The surface this binder covered was a mostly helical stretch of a metal-dependent transcriptional regulator from Natrialbaceae, where a hydrophobic patch is bordered by charged side chains and a serine-bearing loop. The binder, a 72-residue miniprotein, lay across it with two helices. All structures and binding effects here are computed estimates that have not been tested experimentally.

Target: MTDASQYLLVCYLAAEDGAESVSPGYVADELDRSPAVATETLQRLAEEGYLTYEPYDGATLTASGRETAAELYESYAVLATFFRDILELEDPEREAMALAGSVSTLVTERVADTLLETEDADSVDVPARQSTTENR

Starting binder: SPSEESRARFRRDLEEIVEEMIEELYDKAREKFREHGLSPEEQAELIAEVRHKADQLREPFRRVVRRRLARQ

Co-folded model of the target and the binder:
């Protein structure tokens, strides 16, 4: 569930960076899991059709896995932006990865629509971002 | 004033969304209990993890409200 979403996201992000596949060791390091757990999880996801997995070639997303991971990525990106820009967390990507798949698309869409798009609603009095404004 | 009203609205929206995220984390934990038949010890560990994450969301929210969103 939550772990599955994180694994799919790691594969997706690596593919965007040009990787053809990811190893269990890479995933274990990215998610702070044991190599044994990472291998077991990748094998299960392969059995479920989200990726192909070969012990020496690693994991590669299937079309179905890529479609699912792309949806997870949209939520992840919104959460990471929210954690970075609004909550100012030290490691916003790590925190967004930790919540991937647990926070619904309904909530992440509200974050994007309400909190990240407030620039239009607050243009008149954006604190400290406006230069010397009419705060006087 | 418009800026004070805009900040108050943003603060309410932020609070509502953070609390809904936290509620969804607890809902996911309860769903996992039902799906996997977790032992009492496993349930306690999962709830402690959710509580920790909830605190991590609320702490930055309180800091941001104090520093950037609250009226000076």
């Amino acid at each position: 569930m939550t772990d599955a979403s994180q694994y799919l996201l790691v594969c997706y992000l690596a593919a965007e960076d040009g990787a053809e596949s990811v190893s269990p060791g890479y995933v274990a390091d990215e998610l702070d899991r044991s190599p044994a757990v990472a291998t077991e999880t990748l094998q299960r996801l392969a059995e479920e059709g989200y990726l192909t997995y070969e012990p020496y070639d690693g994991a590669t997303l299937t079309a179905s896995g890529r479609e699912t991971a792309a949806e997870l990525y949209e939520s992840y990106a919104v959460l990471a932006t929210f954690f970075r820009d609004i909550l100012e967390l030290e490691d916003p990507e790590r925190e967004a990865m930790a919540l991937a798949g647990s926070v619904s698309t309904l909530v992440t869409e509200r974050v994007a629509d309400t909190l990240l798009e407030t620039e239009d609603a607050d243009s008149v009095d954006v604190p400290a971002r406006q230069s010397t404004t009419e705060n006087r | 004033s418009p800026s004070e009203e805009s900040r108050a609205r943003f603060r309410r929206d932020l609070e509502e969304i953070v609390e809904e995220m936290i509620e969804e984390l607890y809902d996911k934990a309860r769903e996992k209990f039902r799906e996997h038949g977790l032992s009492p010890e496993e349930q306690a560990e999962l709830i402690a993890e959710v509580r920790h994450k909830a605190d991590q969301l609320r702490e930055p929210f309180r800091r941001v409200v104090r520093r950037r969103l609250a009226r000076q």

Every mutation was in the binder, and each mutant was built on the running best, initially the starting design.

The first mutant combined Arg11Ala and His36Phe in helix 1. Arg11 had no stable contact with the target, and His36 only grazed the target's Met1. Against the running best, the pair likely won on binding, and both were carried forward. Neither new side chain made a steady contact, but binder Lys53 gained a salt bridge to target Glu95 and binder Ile17 reached target Thr114, while binder Met21 lost target Val103. Any benefit was probably indirect and could not be assigned to either mutation.

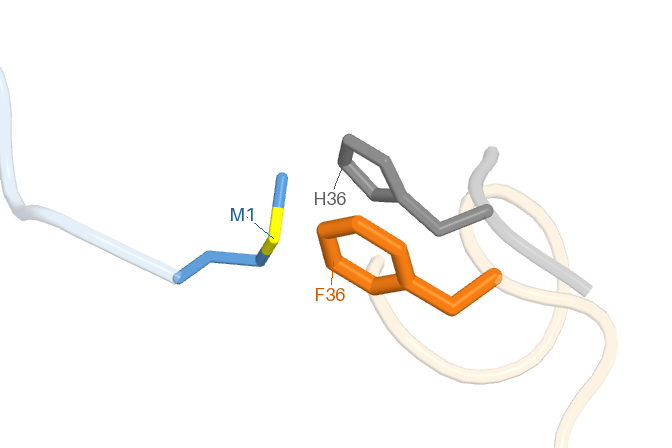
His36Phe near target Met1, with the old side chain gray, the new one orange and target residues blue. Dashes in these pictures mark polar contacts in a single prediction; only those that persist from model to model count as bonds in the text.

Ile17Asp changed a helix 1 residue that lay against the target's Arg110, Val111, Thr114 and Leu115. The change sharply decreased the binder's predicted affinity, and no reliable bound structure emerged. Even with an arginine nearby, burying a carboxylate against valine and leucine probably cost too much in lost hydration.

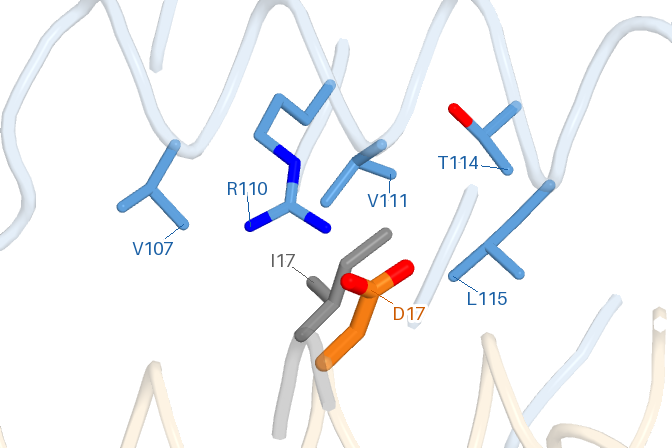
Ile17Asp overlaid on the earlier pose, with target Val107, Arg110, Val111, Thr114 and Leu115.

Glu24Ile replaced a helix 1 glutamate that hydrogen-bonded to both the backbone and side chain of target Ser104 and leaned on Val107. It yielded a binder expected to grip the target far less firmly than the running best, with no convincing docked position. An isoleucine side chain cannot hydrogen-bond, so the likely cause was losing the hold on Ser104.

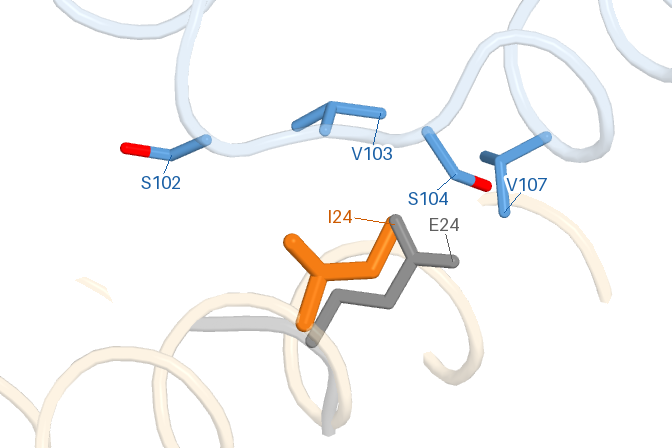
Glu24Ile overlaid on the earlier pose, with target Ser102, Val103, Ser104 and Val107.

Glu24Trp came paired with Arg68His. Glu24 held target Ser104, and Arg68, in helix 2, at this point formed a salt bridge with target Glu119. The prediction flagged a large possible affinity loss and left the binding geometry uncertain. A bulky indole seemed a poor substitute for a carboxylate at the serine loop, though the histidine may have contributed.

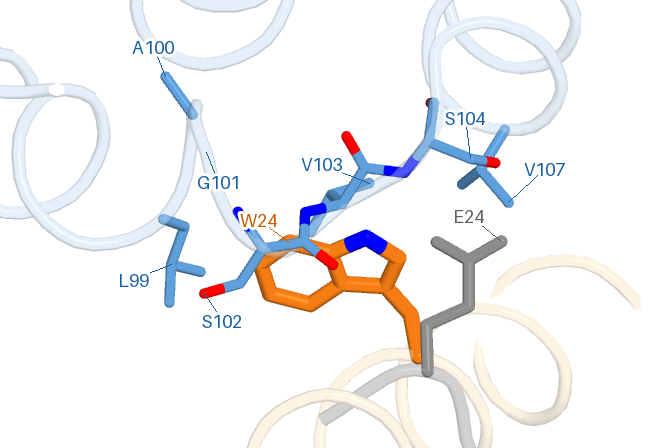
Glu24Trp overlaid on the earlier pose, beside target residues Leu99 through Ser104 and Val107.

Ile17Ala and Glu24Asp shortened two helix 1 side chains, the one resting on target Val111 and its neighbors and the one bonded to target Ser104. With both in place, the target was predicted to be engaged far worse than by the running best. No dependable complex was modeled. Alanine could have left a cavity, whereas aspartate kept the carboxylate, but this mutant alone could not separate their effects.

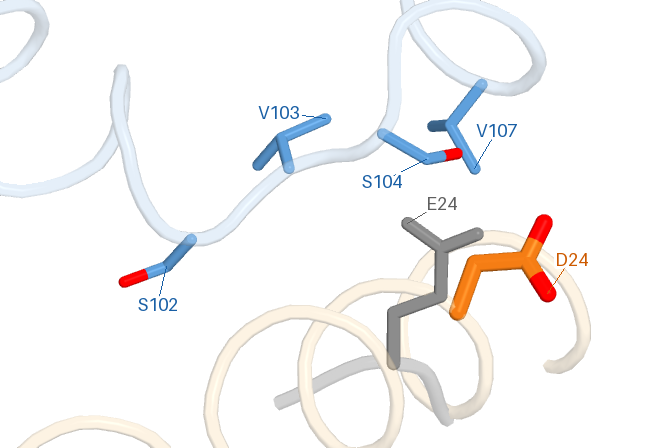
Glu24Asp with target Ser102, Val103, Ser104 and Val107.

Next came Leu14Phe with Leu25Asn, both in helix 1. Leu14 nestled against the target's Phe82, Ile86 and Leu115, while Leu25 brushed its Leu99 and Ser102. Against the running best, this mutant likely lost on binding by a wide margin, and it had no trustworthy placement. The ring may have crowded a site suited to leucine, or the polar asparagine may have been unwelcome beside target Leu99.

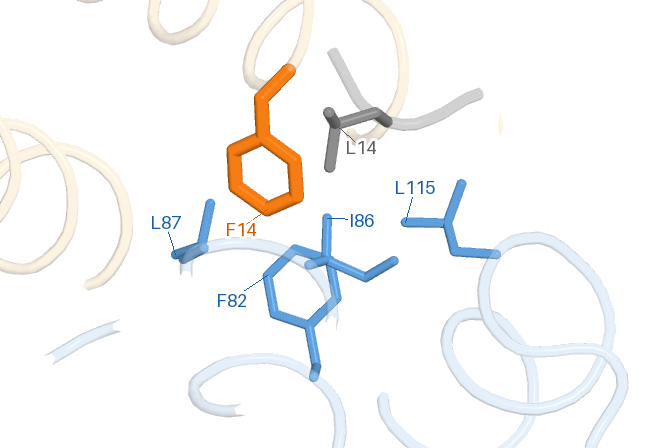
Leu14Phe among target Phe82, Ile86, Leu87 and Leu115.

Val64Ala trimmed a helix 2 residue that sat on target Leu87. The change increased the binder's computed affinity and joined the running best. Ala64 touched target Ile86 instead, while binder Val18 picked up target Phe82 and binder Met21 added target Phe83 and Val103. The smaller side chain may have let both helices settle onto the hydrophobic patch, and alanine also favors a helix more than valine does.

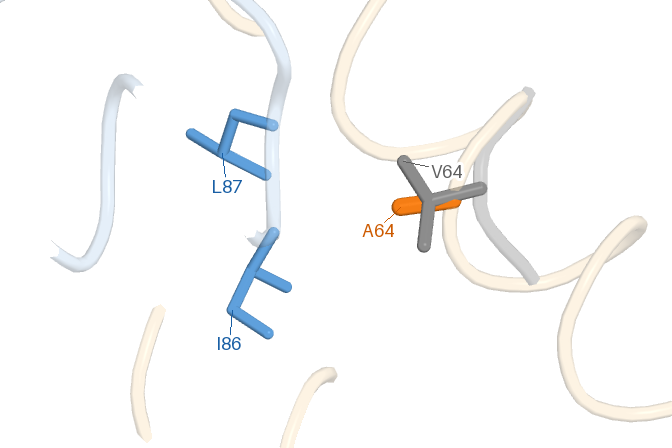
Val64Ala beside target Ile86 and Leu87.

Glu24Asp was then tried alone, taking one methylene out of the side chain that bonded to target Ser104 and touched Val107. It yielded a binder predicted to grip more firmly than the running best, so it was kept. Asp24 preserved the hydrogen bonds and lay against target Val103 instead of Val107. Elsewhere, binder Ala64 and Arg67 gained packing on the target while Val18, Glu20 and Pro60 lost some. A shorter side chain plausibly made the same bonds with less flexibility to give up. This also pointed to Ile17Ala as the problem in the earlier pair.

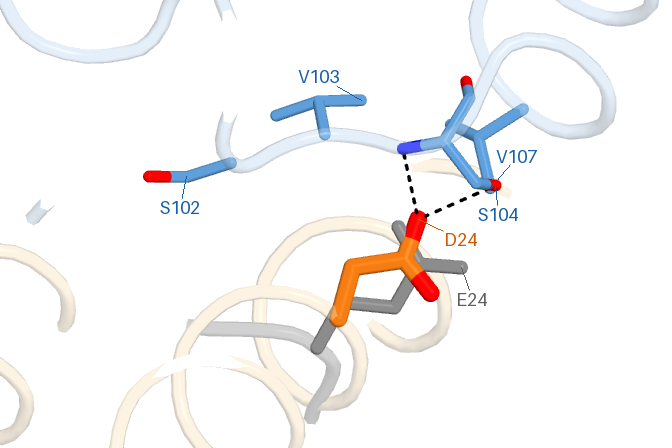
Glu24Asp alongside target Ser102, Val103, Ser104 and Val107.

Phe61Arg altered a helix 2 residue that only skimmed target Leu87. The model flagged a large possible affinity loss and could not place the binder with confidence. So faint a contact hardly explained that. Perhaps the phenylalanine supported the binder's own core, or a charge was poorly tolerated so near the hydrophobic patch.

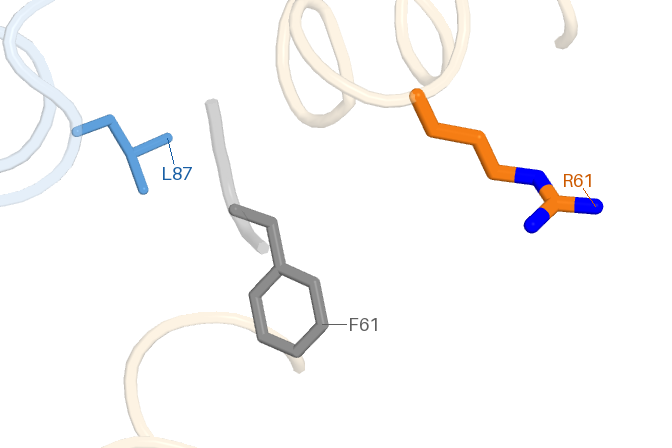
Phe61Arg overlaid on the earlier pose, near target Leu87.

Arg68Lys swapped a helix 2 residue that by now had no persistent target contact. With lysine in place, the target was expected to be engaged about as well as by the running best, which stayed unchanged. Lys68 made no lasting contact either, as one might expect of a peripheral position where the charge was conserved.

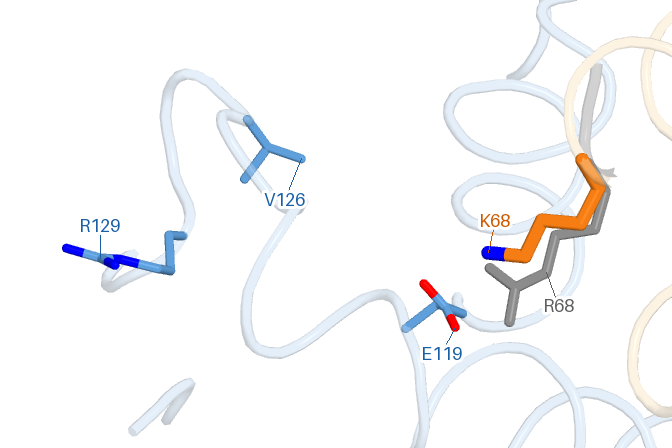
Arg68Lys with target Glu119, Val126 and Arg129.

Leu25Val and Lys28Leu were made together in helix 1. Leu25 now rested on the target's Leu99 and Ser102, and Lys28 also lay against that serine. Against the running best, the pair likely lost heavily on binding, with no well-defined complex. Valine has less reach and suits a helix less well, while leucine at 28 removed a charge beside a polar loop. Either could have been responsible.

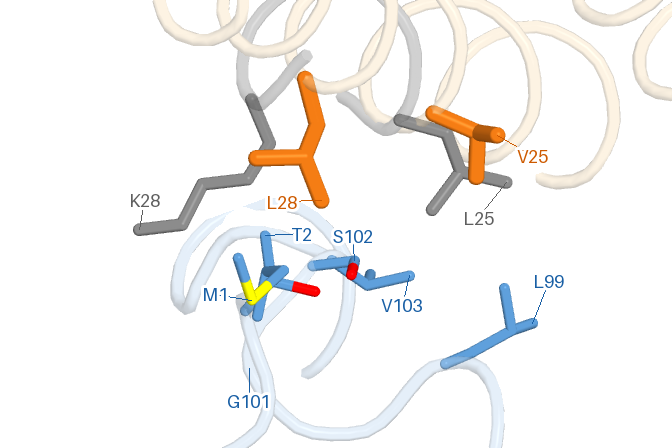
Leu25Val and Lys28Leu near target Met1, Leu99, Gly101, Ser102 and Val103.

Lys53Leu and Ala64Glu both fell in helix 2. Lys53 paired with target Glu95 and lay along Leu99, and Ala64 touched target Leu87. Together the changes greatly decreased the predicted affinity, leaving the docking unresolved. One took away a polar partner for target Glu95 and the other put an acid against a leucine, so both were reasonable suspects.

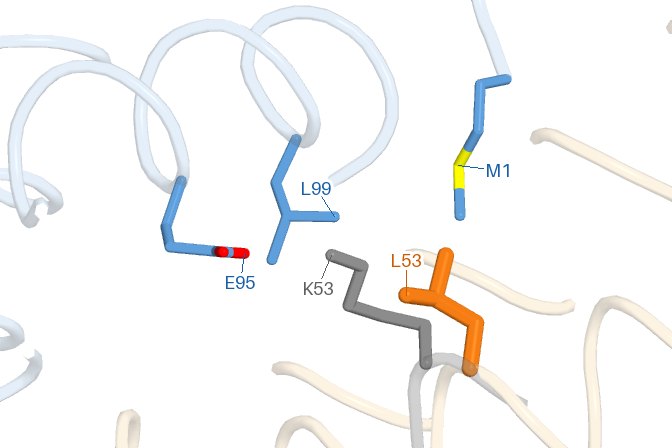
Lys53Leu overlaid on the earlier pose, with target Met1, Glu95 and Leu99.

Met21Ile changed a helix 1 residue that reached among the target's Leu79, Phe82, Phe83, Val103 and Val107. It yielded a binder modeled to grip about as firmly as the running best and was not adopted. Ile21 retained only target Phe82 and Val103. Binder Glu20 regained target Val107, while Asp24 and Ala64 lost some packing. Apparently a shorter hydrophobic side chain covered enough of this site.

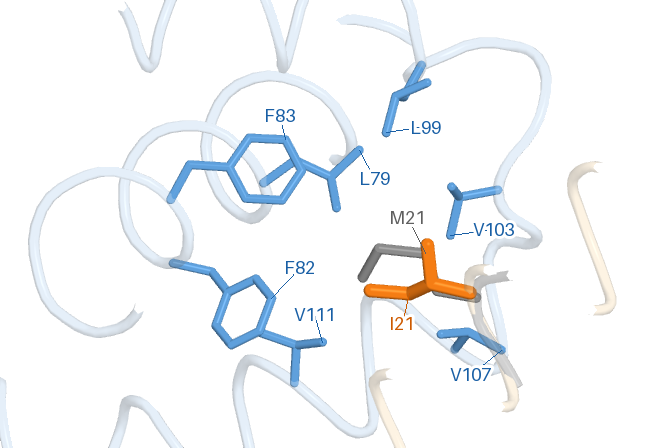
Met21Ile among target Leu79, Phe82, Phe83, Val103 and Val107.

Ser3Lys was combined with Leu14Asp in helix 1. Ser3 had no steady partner, whereas Leu14 sat on the target's Phe82, Ile86 and Leu115. The calculation flagged a large possible affinity loss and gave no credible bound arrangement. A charge among those nonpolar side chains was the likelier cause, although neither mutation was tested alone.

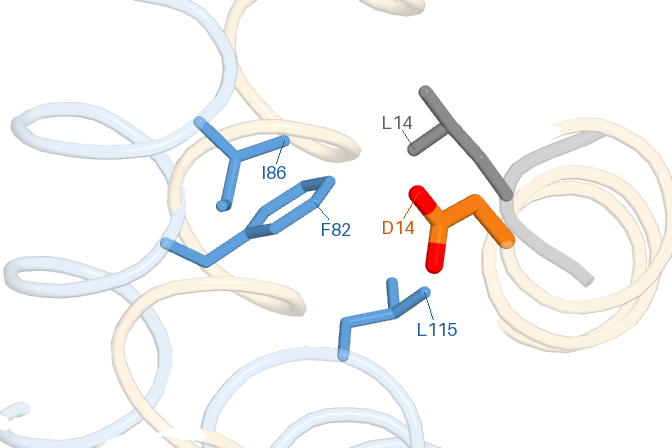
Leu14Asp overlaid on the earlier pose, with target Phe82, Ile86 and Leu115.

Met21Ile returned alongside Asp24Glu, changing both the methionine in the hydrophobic patch and the aspartate bonded to target Ser104. With these in place, the target was predicted to be engaged worse than by the running best. Ile21 touched target Val103 and Val107, and Glu24 kept the Ser104 hydrogen bonds. Binder Leu57 gained target Phe83, but binder Leu25 and Ala64 lost target Ser102 and Leu87, respectively. Since Met21Ile alone had been neutral, the longer acid probably accounted for the drop.

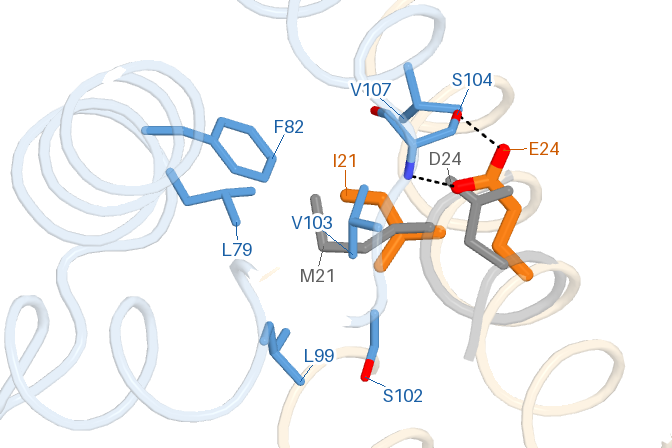
Met21Ile and Asp24Glu with target Leu79, Phe82, Val103, Ser104 and Val107.

Ile17Met revisited the position lying against the target's Arg110, Val111, Thr114 and Leu115. Against the running best, it likely lost badly on binding, and the model settled on no reliable complex. Methionine is hydrophobic too, so taken with the aspartate and alanine mutants, this suggested that the site depended on isoleucine's compact, branched shape.

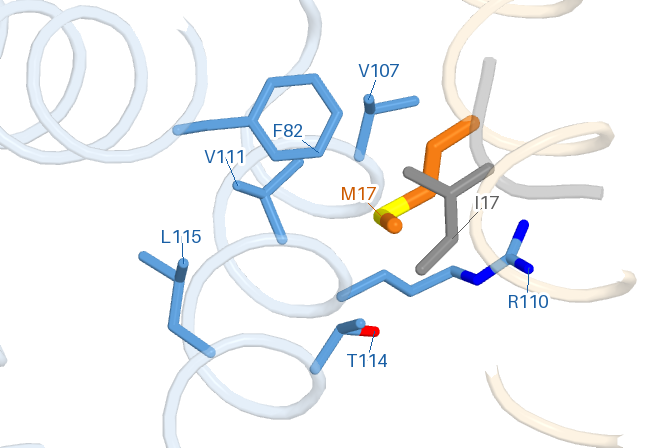
Ile17Met with target Phe82, Val107, Arg110, Val111, Thr114 and Leu115.

Ser6Arg and Asp24Tyr came next, both in helix 1. Ser6 made no regular target contact, while Asp24 touched target Val103 and hydrogen-bonded to Ser104. The changes steeply decreased the computed affinity, and the binder's position became uncertain. Ser6Arg could not be ruled out, but tyrosine fit the pattern of isoleucine and tryptophan, since every mutant without an acid at 24 had fared poorly.

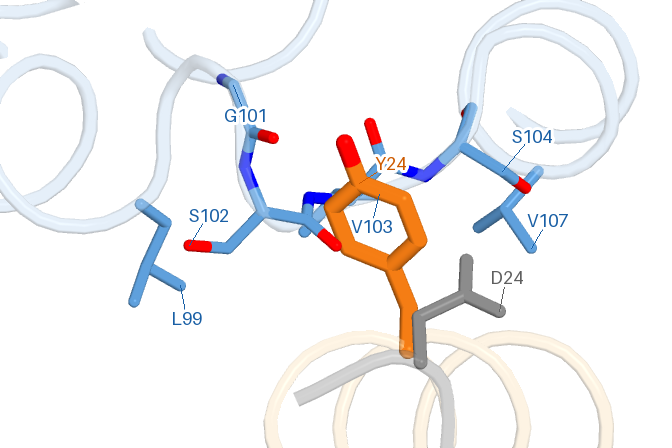
Asp24Tyr overlaid on the earlier pose, with target Leu99, Ser102, Val103, Ser104 and Val107.

Lys53His was paired with Pro60Ala in helix 2. Lys53 formed the salt bridge with target Glu95 and touched Leu99, and Pro60 lay on target Leu89. The pair yielded a binder expected to grip more firmly than the running best, and both were carried forward. His53 hydrogen-bonded to target Glu95 and still touched Leu99, while Ala60 moved onto target Leu87. Binder Leu57 gained target Phe83, though binder Leu14 lost target Leu115 and binder Ala64 lost target Leu87. Histidine preserved a polar link, and removing a proline may have steadied the helix, but neither effect was isolated.

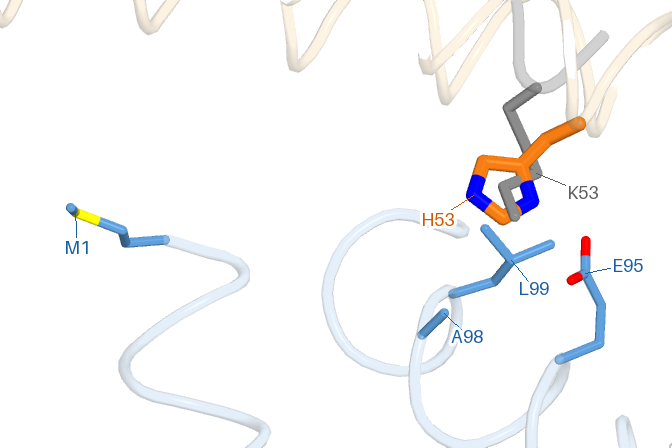
Lys53His with target Met1, Glu95, Ala98 and Leu99.

Met21Ile was tried on this new background, where the methionine still touched the target's Leu79, Phe82, Phe83, Val103 and Val107. The prediction flagged it as a possible no-op for affinity, so methionine stayed. As before, Ile21 kept target Phe82 and Val103, binder Glu20 picked up target Val107, and binder Asp24 packed less against target Ser104. Here a narrower footprint again seemed to cost little.

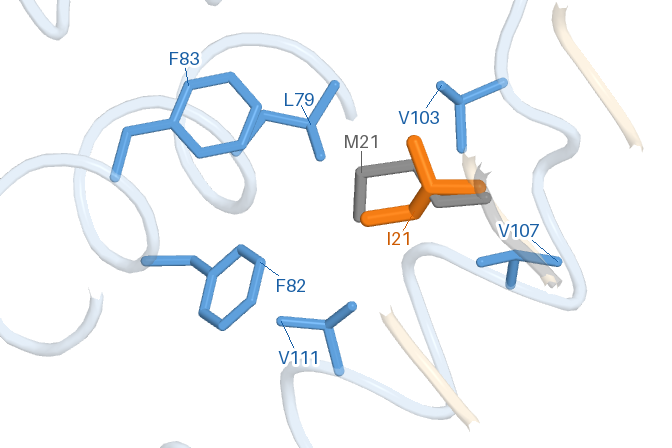
Met21Ile beside target Leu79, Phe82, Phe83, Val103, Val107 and Val111.

The best design overall carried Arg11Ala, Glu24Asp, His36Phe, Lys53His, Pro60Ala and Val64Ala. It was predicted to bind far better than the starting design, with a confidently modeled interface.

Final binder: SPSEESRARFARDLEEIVEEMIEDLYDKAREKFREFGLSPEEQAELIAEVRHHADQLREAFRRAVRRRLARQ

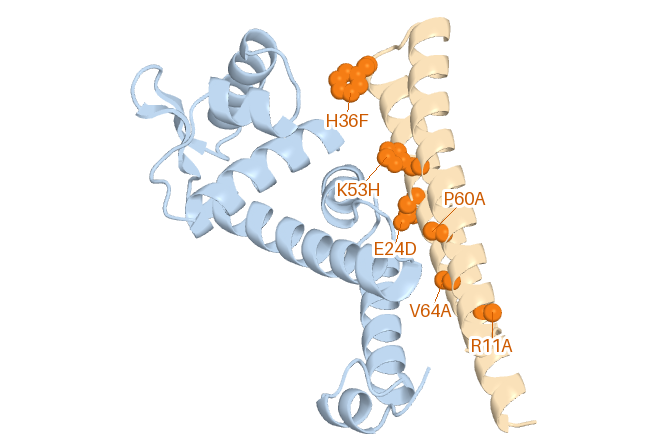
The final complex, with the target pale blue, the binder pale orange and side chains that differ from the start as orange spheres.

For this target, the predictions favored a hydrophobic helix 1 face with a precise polar anchor. The clearest preferences were isoleucine at binder position 17, against target Arg110, Val111 and Thr114, and an acid at 24 to hydrogen-bond with target Ser104, with aspartate ahead of glutamate. Position 21 accepted methionine or isoleucine over target Phe82 and Val103. Leucines at 14, on target Phe82 and Ile86, and at 25, on target Leu99, looked worth keeping, although they were only changed in double mutants.

On helix 2, the models favored alanine at 64 near target Ile86 and Leu87, phenylalanine at 61, and, as a pair, alanine at 60 with a histidine at 53 that bonded to target Glu95. Around the rim, binder Glu16 and Glu20 paired with target Arg110 and binder Arg67 with target Glu88, though mutations never probed those salt bridges. The predictions argued against reshaping position 17, putting hydrophobic or aromatic residues at 24, and introducing charges at 14, 17, 61 or 64, where the binder faced the target's hydrophobic patch.